# Shaping a nanobody against a molybdopterin synthase sulfur carrier

A proline marks the site, its rigid, nonpolar ring closing a β-strand between a methionine and an aspartate. It belongs to the target, the molybdopterin synthase sulfur carrier subunit from Chloroflexota, and is flanked by a loop and a helix bearing both greasy and charged side chains. The binder is a nanobody of 118 residues. All structures and outcomes here come from a prediction model, and real binding may differ.

Target sequence: MHLPAFCTPFGIIGGHQPPSRRVVLNITLRLFAGYRERVGQSVLELTMPDGATVGSVAQMVFERYPGLIGTPNALVIAVNQEYQQHDYALSDGDEVALIPPVSGGRDD

Starting nanobody: QVQLVESGGGLVQAGGSLRLSCAASGSTSSPYWMGWYRQAPGKQRDFLAVIFGGGSTEYADSVKGRFTISRDNAKNTAYLQMNSLKVEDTAVYYCAALYPSNPRRLYWGQGTQVTVSS

Predicted structure:
Amino acid sequence: MHLPAFCTPFGIIGGHQPPSRRVVLNITLRLFAGYRERVGQSVLELTMPDGATVGSVAQMVFERYPGLIGTPNALVIAVNQEYQQHDYALSDGDEVALIPPVSGGRDD
Amino acid sequence: QVQLVESGGGLVQAGGSLRLSCAASGSTSSPYWMGWYRQAPGKQRDFLAVIFGGGSTEYADSVKGRFTISRDNAKNTAYLQMNSLKVEDTAVYYCAALYPSNPRRLYWGQGTQVTVSS
């Protein structure tokens, strides 16, 4: 697979190619409680398309892992430790936490 | 090994339409998402459209209303219907996909050329 050359802060110098500019976003997904148990991991690293949102991640996870508690449309989600709405646009390197709905008697 | 093969590119007059296909093989699971990108000479590769496993779609502003992404689950194939084509749509079009089995590796097709003449 060939990626296009990009300018670096130093410009294009000779035959040196800069690192590929990302056409996608790499995010870190943090999973807790029942989500962690169902997925089998507490951290999942994902590559997402440019323009992906908080809601895109939720929908994708719920489709891949049926039986997660809650609904993807109403899920509480934090990005970099701040709650965000589902139309929030993600950036490369974002840390996204899916927060399960409260269920009585469960310790998270 | 996952392989993506694009088809449907070609020469078309401005105002015309083309339908691109991206056939995926080598995986038994559905992708998390499939998407279309393009790269014109001397430009960066640009995002165009994505379809997620749940059927939701997103589009770049530059193609909203003219391009439609869709998917045939039975054929493991994504499509890009391109209408009202403009000369500036001339580019190599690439399919991309992300799979649960390797969620940090994006698979790319070889690309298909689309040339829009005035």

Residues are numbered sequentially along each chain, not by an antibody scheme. At the start, the nanobody's W33, F47, V50 and F52 surround that proline, target P49. Its CDR3 loop runs beside target E45 and T47, while Y32 and G54 face the target helix carrying M60, E63 and R64. Each step mutates the nanobody and compares the result with the current lead, the best design so far.

## Step 1: F52→R

Placing arginine at this CDR2 position is predicted to be deleterious. F52 lies against target M48, P49 and S56, a largely nonpolar patch suited to a flat ring. The arginine variant has no reliable binding mode, plausibly because a flexible, charged chain covers that patch poorly. The starting design remains the lead.

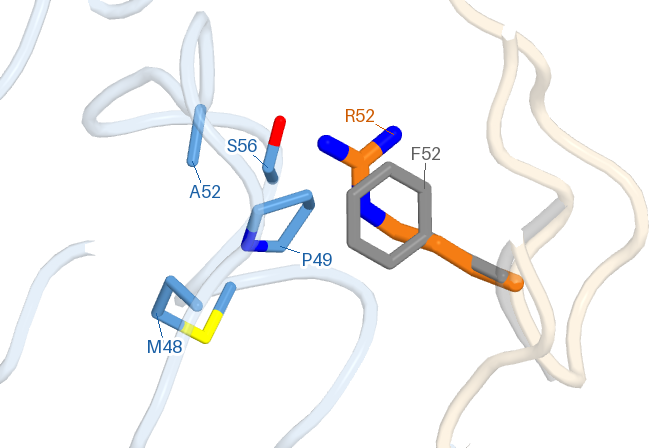
F52→R near target M48, P49, A52 and S56, with the variant overlaid on the earlier pose, the old side chain gray, the new one orange and target residues blue. The close-ups each come from a single predicted structure, whose polar contacts are dashed; the discussion ignores those that don't recur across predictions.

## Step 2: R105→F

This CDR3 mutation is computed to be favorable. Neither arginine nor phenylalanine touches the target consistently. The nanobody shifts, and its P100 loses contact with target R64, so the contacts do not explain the gain. An effect on the loop's shape is possible. F105 is carried forward.

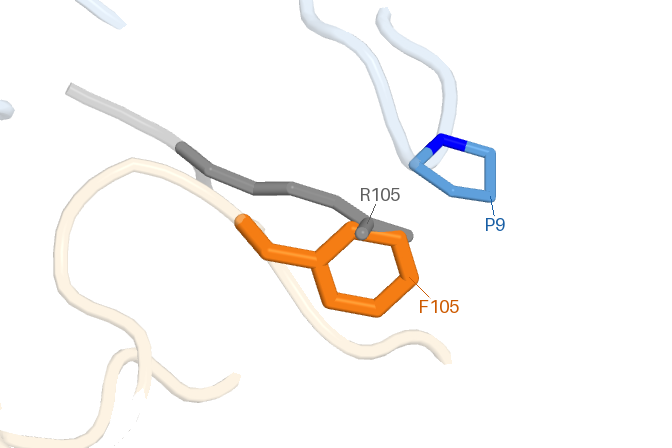
R105→F, shown with target P9.

## Step 3: Y32→G + W33→M + P103→A + R104→H

Together, these CDR1 and CDR3 mutations are predicted to be strongly deleterious. In the current lead, Y32 rests on target M60 and hydrogen-bonds to R64. W33 covers target V24, M48 and P49 and bonds to the backbone of T47. The backbone of P103 also bonds to target T47, and R104 forms a salt bridge with E45.

The variant cannot be placed with confidence. Removing aromatic surface, loop rigidity and a charge pair at once probably leaves too little to hold it, though no single mutation can be blamed. The set is discarded.

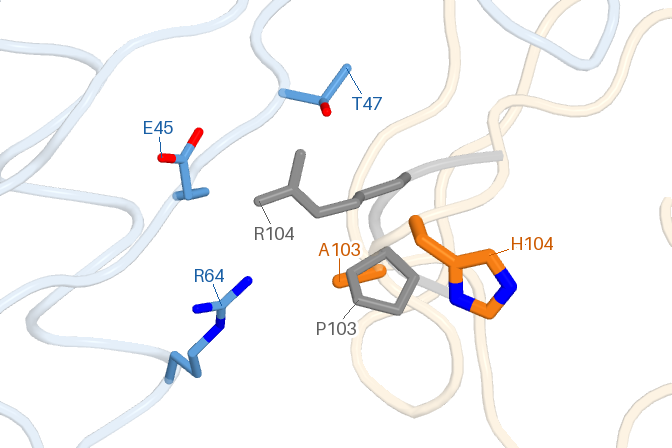
R104→H and P103→A, overlaid on the earlier pose, with target E45, T47 and R64.

## Step 4: Y32→V

Valine at this CDR1 position is predicted to be neutral. It keeps tyrosine's contact with target M60 but gives up the packing and hydrogen bond with R64. The pose shifts, and framework Q44 gains a hydrogen bond to the backbone of target R21. The tyrosine thus seems dispensable, or its loss is offset elsewhere. The lead keeps Y32.

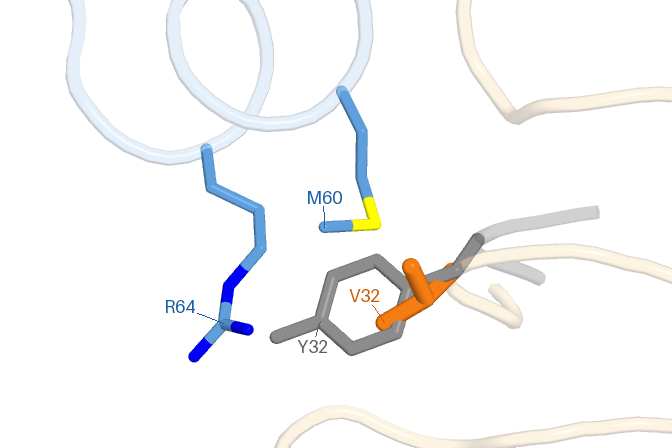
Y32→V beside target M60 and R64.

## Step 5: V50→I

The mutation, in CDR2, is computed to be unfavorable. V50 sits against target P49, and although isoleucine adds only a methylene group, the variant finds no dependable pose. Valine may already fill the space that the proline ring allows, and it stays.

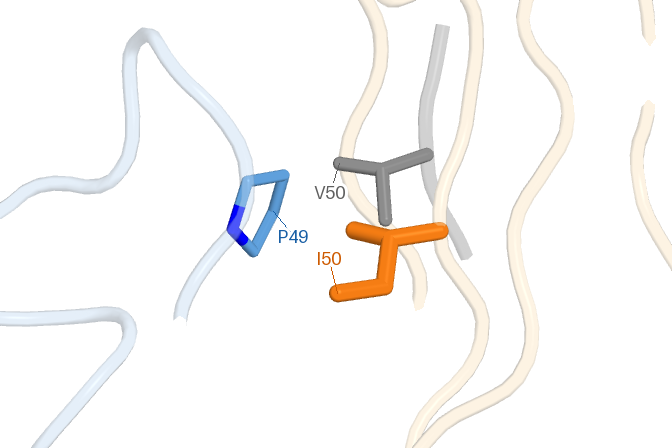
V50→I next to target P49.

## Step 6: W33→Y + F52→R + G53→F + L98→V

This combination, spread over all three CDRs, is computed to be highly unfavorable. It replaces W33 and F52, the rings over target M48 and P49. It also adds bulk at G53, which only grazes target E63, and shortens L98, which leans on target T47. No credible complex emerges. F52→R was already unfavorable alone and probably contributes, but the shares of the others are unknown. The lead is unchanged.

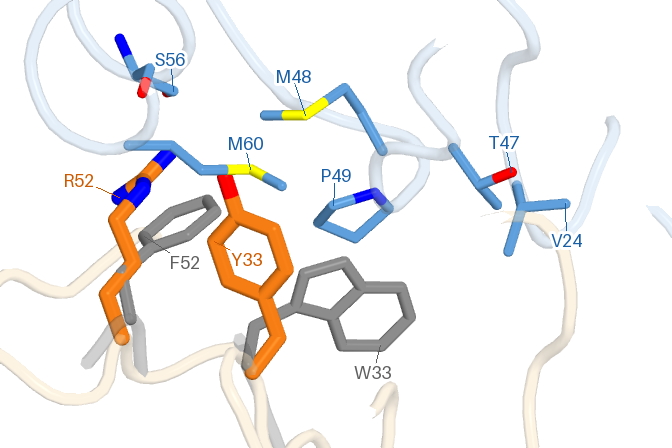
W33→Y and F52→R, overlaid on the earlier pose, among target V24, T47, M48, P49, S56 and M60.

## Step 7: V50→D + G54→E + P103→L + R104→H

A large deleterious effect is predicted for these CDR2 and CDR3 mutations. Aspartate puts a charge where V50 meets nonpolar target P49. Glutamate brings an acid to G54, whose backbone bonds to another acid, target E63. P103 and R104, the partners of target T47 and E45, are replaced as well. The variant's placement is uncertain, so charge burial and repulsion remain only plausible causes. None of the mutations is kept.

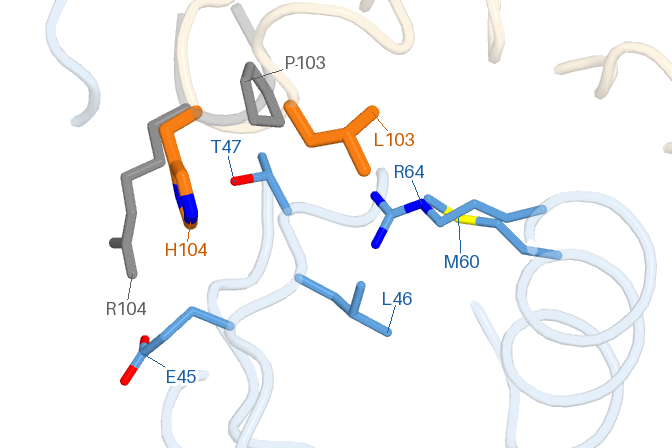
R104→H and P103→L, overlaid on the earlier pose, with target E45, L46, T47, M60 and R64.

## Step 8: Y32→D + F52→Y + G53→R + L106→A

These mutations across the three CDRs are jointly predicted to be beneficial. D32 retains contact with target M60 and exchanges tyrosine's hydrogen bond to R64 for a salt bridge, a natural pairing of opposite charges. Y52 stays aromatic but now lies on target M48 and M60, where F52 met M48, P49 and S56. R53, like the glycine before it, merely brushes target E63.

In CDR3, L106 pressed on target V24, whereas A106 touches V24 and T47 only lightly. Nearby, P103 gains a backbone-to-backbone hydrogen bond with target T47, and the backbone of R104 bonds to T47 too. The smaller residue may let the loop settle against the strand, but credit belongs to the set as a whole. All four mutations enter the lead.

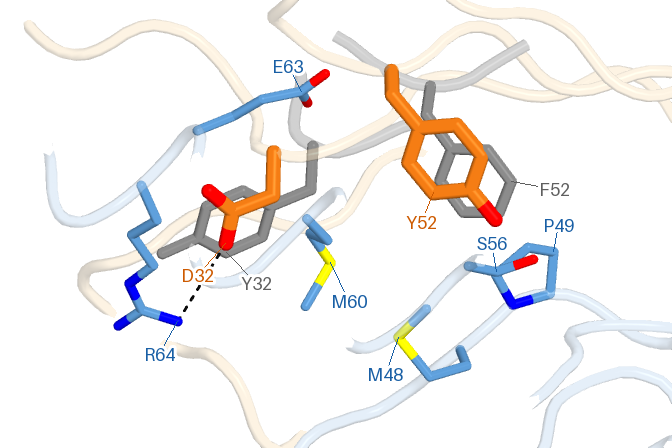
F52→Y and Y32→D with target M48, P49, S56, M60, E63 and R64.

## Step 9: A106→Q

Glutamine here is computed to be strongly unfavorable. It makes fuller contact with target V24 than alanine does, yet the backbone hydrogen bonds from P103 and R104 to target T47 disappear. A longer, polar side chain beside a valine may hold CDR3 out of register with the strand, costing more than the added contact returns. A106 is retained.

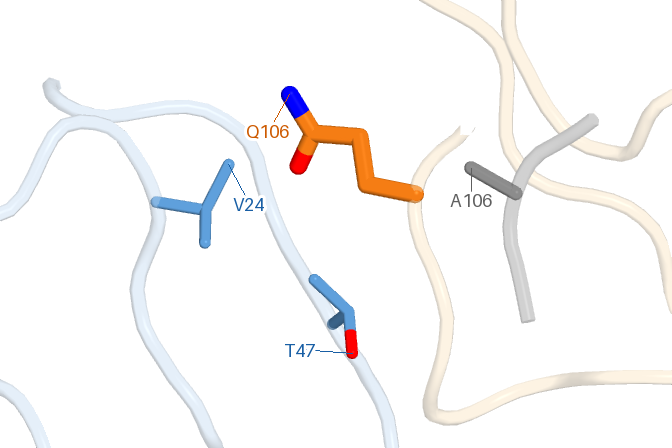
A106→Q near target V24 and T47.

## Step 10: R104→Y

This CDR3 substitution is predicted to be markedly deleterious. Tyrosine still lies against target E45, but its backbone no longer bonds to T47, and P103 loses its pairing with T47 as well. New contacts of W33 with target V24 and of Y52 with target P49 do not compensate. As in the previous step, the loss coincides with CDR3 letting go of the strand, perhaps because the ring fits awkwardly there. R104 stays.

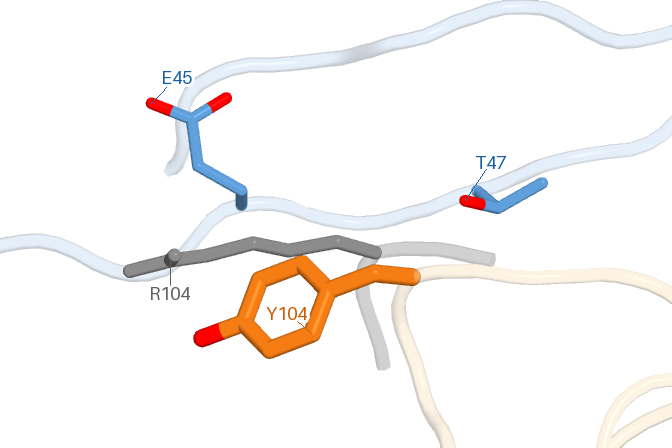
R104→Y beside target E45 and T47.

## Step 11: V50→F

Phenylalanine at position 50 is computed to be unfavorable. The ring reaches beyond target P49 to G51, A52 and S56, and the nanobody shifts. Its W33, F47 and L98 gain contacts with target M60, G51 and V24, respectively. However, D32 leaves target M60, and framework Y37 loses both its packing on target V23 and its hydrogen bond to that residue's backbone. The larger side chain appears to lever the nanobody away from useful anchors, and the lead keeps valine.

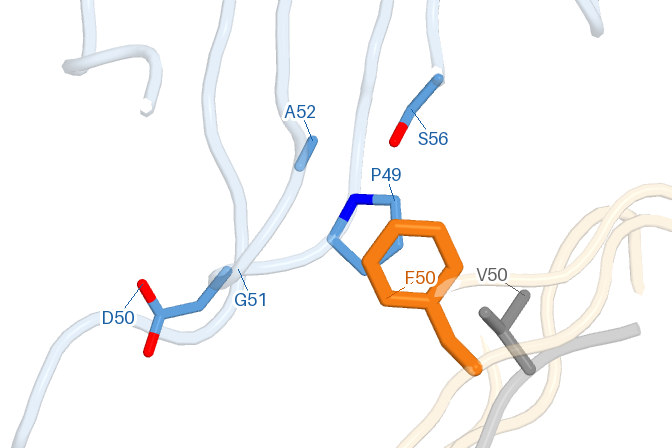
V50→F with target P49, D50, G51, A52 and S56.

## Step 12: Y99→D

The predicted effect of this CDR3 mutation is strongly beneficial. Neither tyrosine nor aspartate has a lasting contact with the target, and the only contact gained is between neighboring L98 and target M60. That hardly explains so large a change. Aspartate may favor a loop shape that presents its neighbors better, although this is conjecture. The variant becomes the current lead.

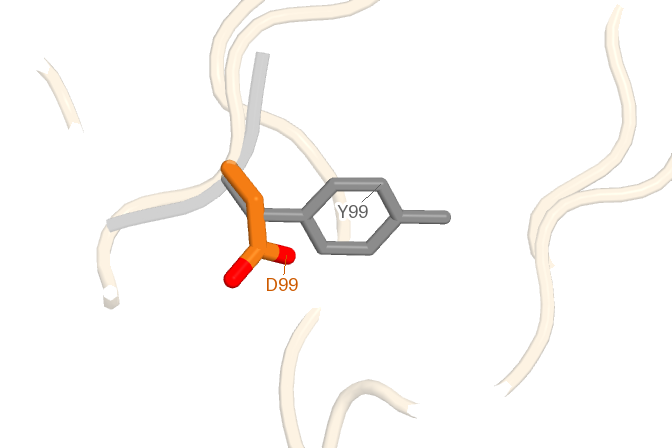
Y99→D, with no target residue close enough to be drawn.

## Step 13: V50→I

In this newer background, isoleucine is again computed to be unfavorable. This time it can be seen resting on target P49, as valine does, but the pose shifts and framework F47 loses its own contact with the proline. A new backbone-to-backbone bond between R104 and target E45 does not make up the difference. The result supports the inference that there is little spare room at position 50, and V50 remains.

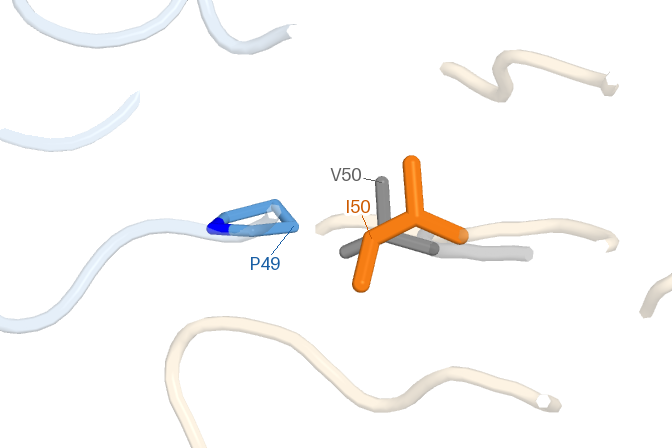
V50→I against target P49.

## Step 14: W33→R + V50→L + Y52→A + G54→K

This group of CDR1 and CDR2 mutations is predicted to be severely deleterious. It removes the W33 ring from target T47, M48 and P49 and the Y52 ring from target M48, S56 and M60. It also enlarges V50 beside target P49 and adds a side chain at G54, whose backbone bonds to target E63. The variant has no trustworthy pose. Stripping the aromatic center is a likely cause, though it is not tested separately, and the lead stands.

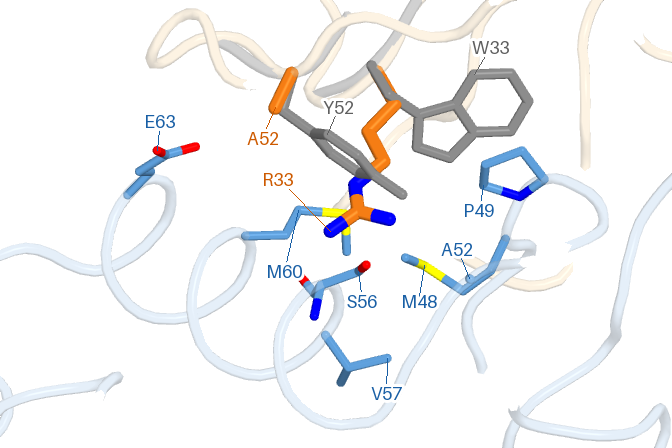
W33→R and Y52→A, overlaid on the earlier pose, with target M48, P49, A52, S56, V57, M60 and E63.

## Step 15: R104→V

Valine at position 104 is predicted to be neutral. Like arginine, it touches target E45 and preserves the backbone hydrogen bond to T47, although binder F47 loses contact with target P49. The positive charge therefore seems unnecessary in this lead. Comparison with tyrosine in step 10 suggests that what matters is a side chain that leaves the backbone in place. The lead retains R104.

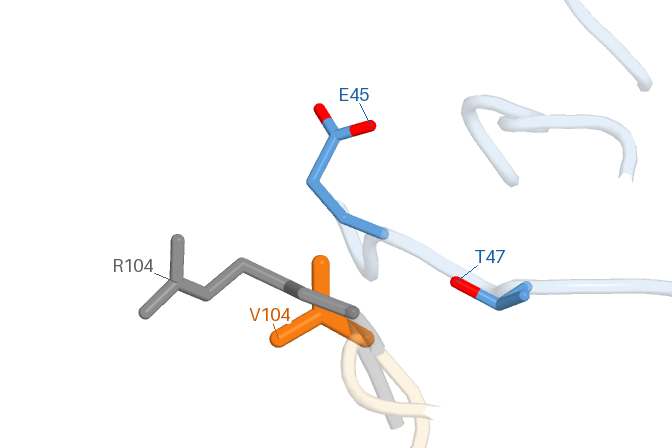
R104→V with target E45 and T47.

## Step 16: L98→I

Exchanging these isomers in CDR3 is computed to make little difference. Leucine fits against target T47 and M60, while isoleucine, branched closer to the backbone, only skims them. Elsewhere, binder D46 forms a salt bridge with target R21, R104 pairs its backbone with that of target E45, and A106 closes on target T47. Gains and losses appear to balance, and L98 is kept.

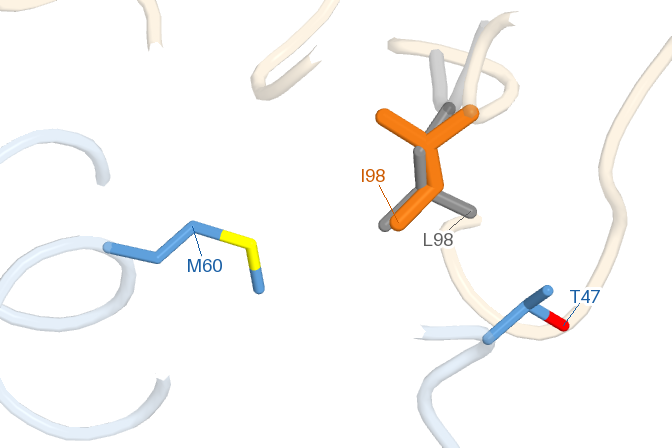
L98→I near target T47 and M60.

## Step 17: W33→F + Y52→F + P103→S + A106→L

Taken together, these mutations are computed to be very unfavorable. F33 still covers target M48 and P49, but it lacks tryptophan's ring NH and loses the hydrogen bond to the T47 backbone. F52 keeps tyrosine's contacts and adds target P49. S103 makes no stable contact where proline paired with target T47, and L106 presses on target V24 in place of alanine's light touch on V24 and T47. Binder F47 and L98 also lose target P49 and M60, respectively.

No mutation is isolated, but the pattern again suggests that nonpolar contact cannot replace hydrogen bonding to T47. The set is dropped.

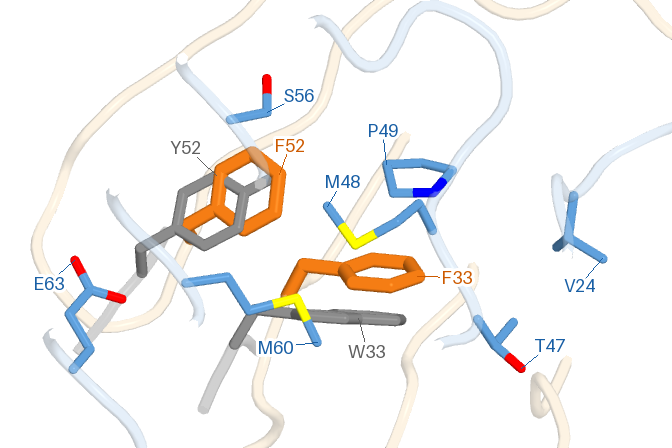
Y52→F and W33→F among target V24, T47, M48, P49, S56, M60 and E63.

## The resulting nanobody

The best design is the lead from step 12, carrying Y32→D + F52→Y + G53→R + Y99→D + R105→F + L106→A. It is predicted to be far better than the start, and its interface is modelled with confidence.

Final sequence: QVQLVESGGGLVQAGGSLRLSCAASGSTSSPDWMGWYRQAPGKQRDFLAVIYRGGSTEYADSVKGRFTISRDNAKNTAYLQMNSLKVEDTAVYYCAALDPSNPRFAYWGQGTQVTVSS

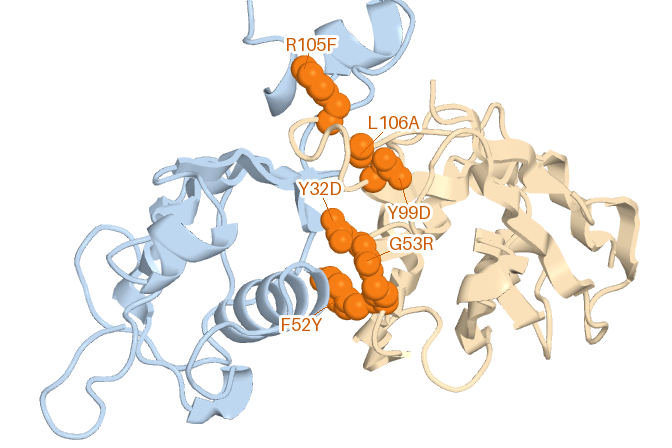
The whole final complex, with the target pale blue, the binder pale orange and side chains that differ from the start as orange spheres.

## What this target wants

The predictions favor a nonpolar cover over target M48 and P49: tryptophan at binder position 33, a tyrosine or phenylalanine ring at 52, and a compact valine at 50, with framework F47 alongside. They also favor hydrogen bonds to target T47, supplied by W33 and the backbones of P103 and R104. Alanine suits position 106, while 104 accepts arginine or valine.

Around this center, framework Y37, R45 and W108 hold target V23. Binder D32 and L98 meet target M60, P100 meets R64, the G54 backbone bonds to E63, and E58 bonds to S56. Position 32 seems tolerant, and its salt bridge from step 8 is absent from the final model. Aspartate at 99 and phenylalanine at 105 are favored without steady target contact.

The predictions argue against arginine at 52, anything bulkier than valine at 50, tyrosine at 104 and glutamine at 106. Above all, they disfavor trading the hydrogen bonds with target T47 for extra side-chain contact.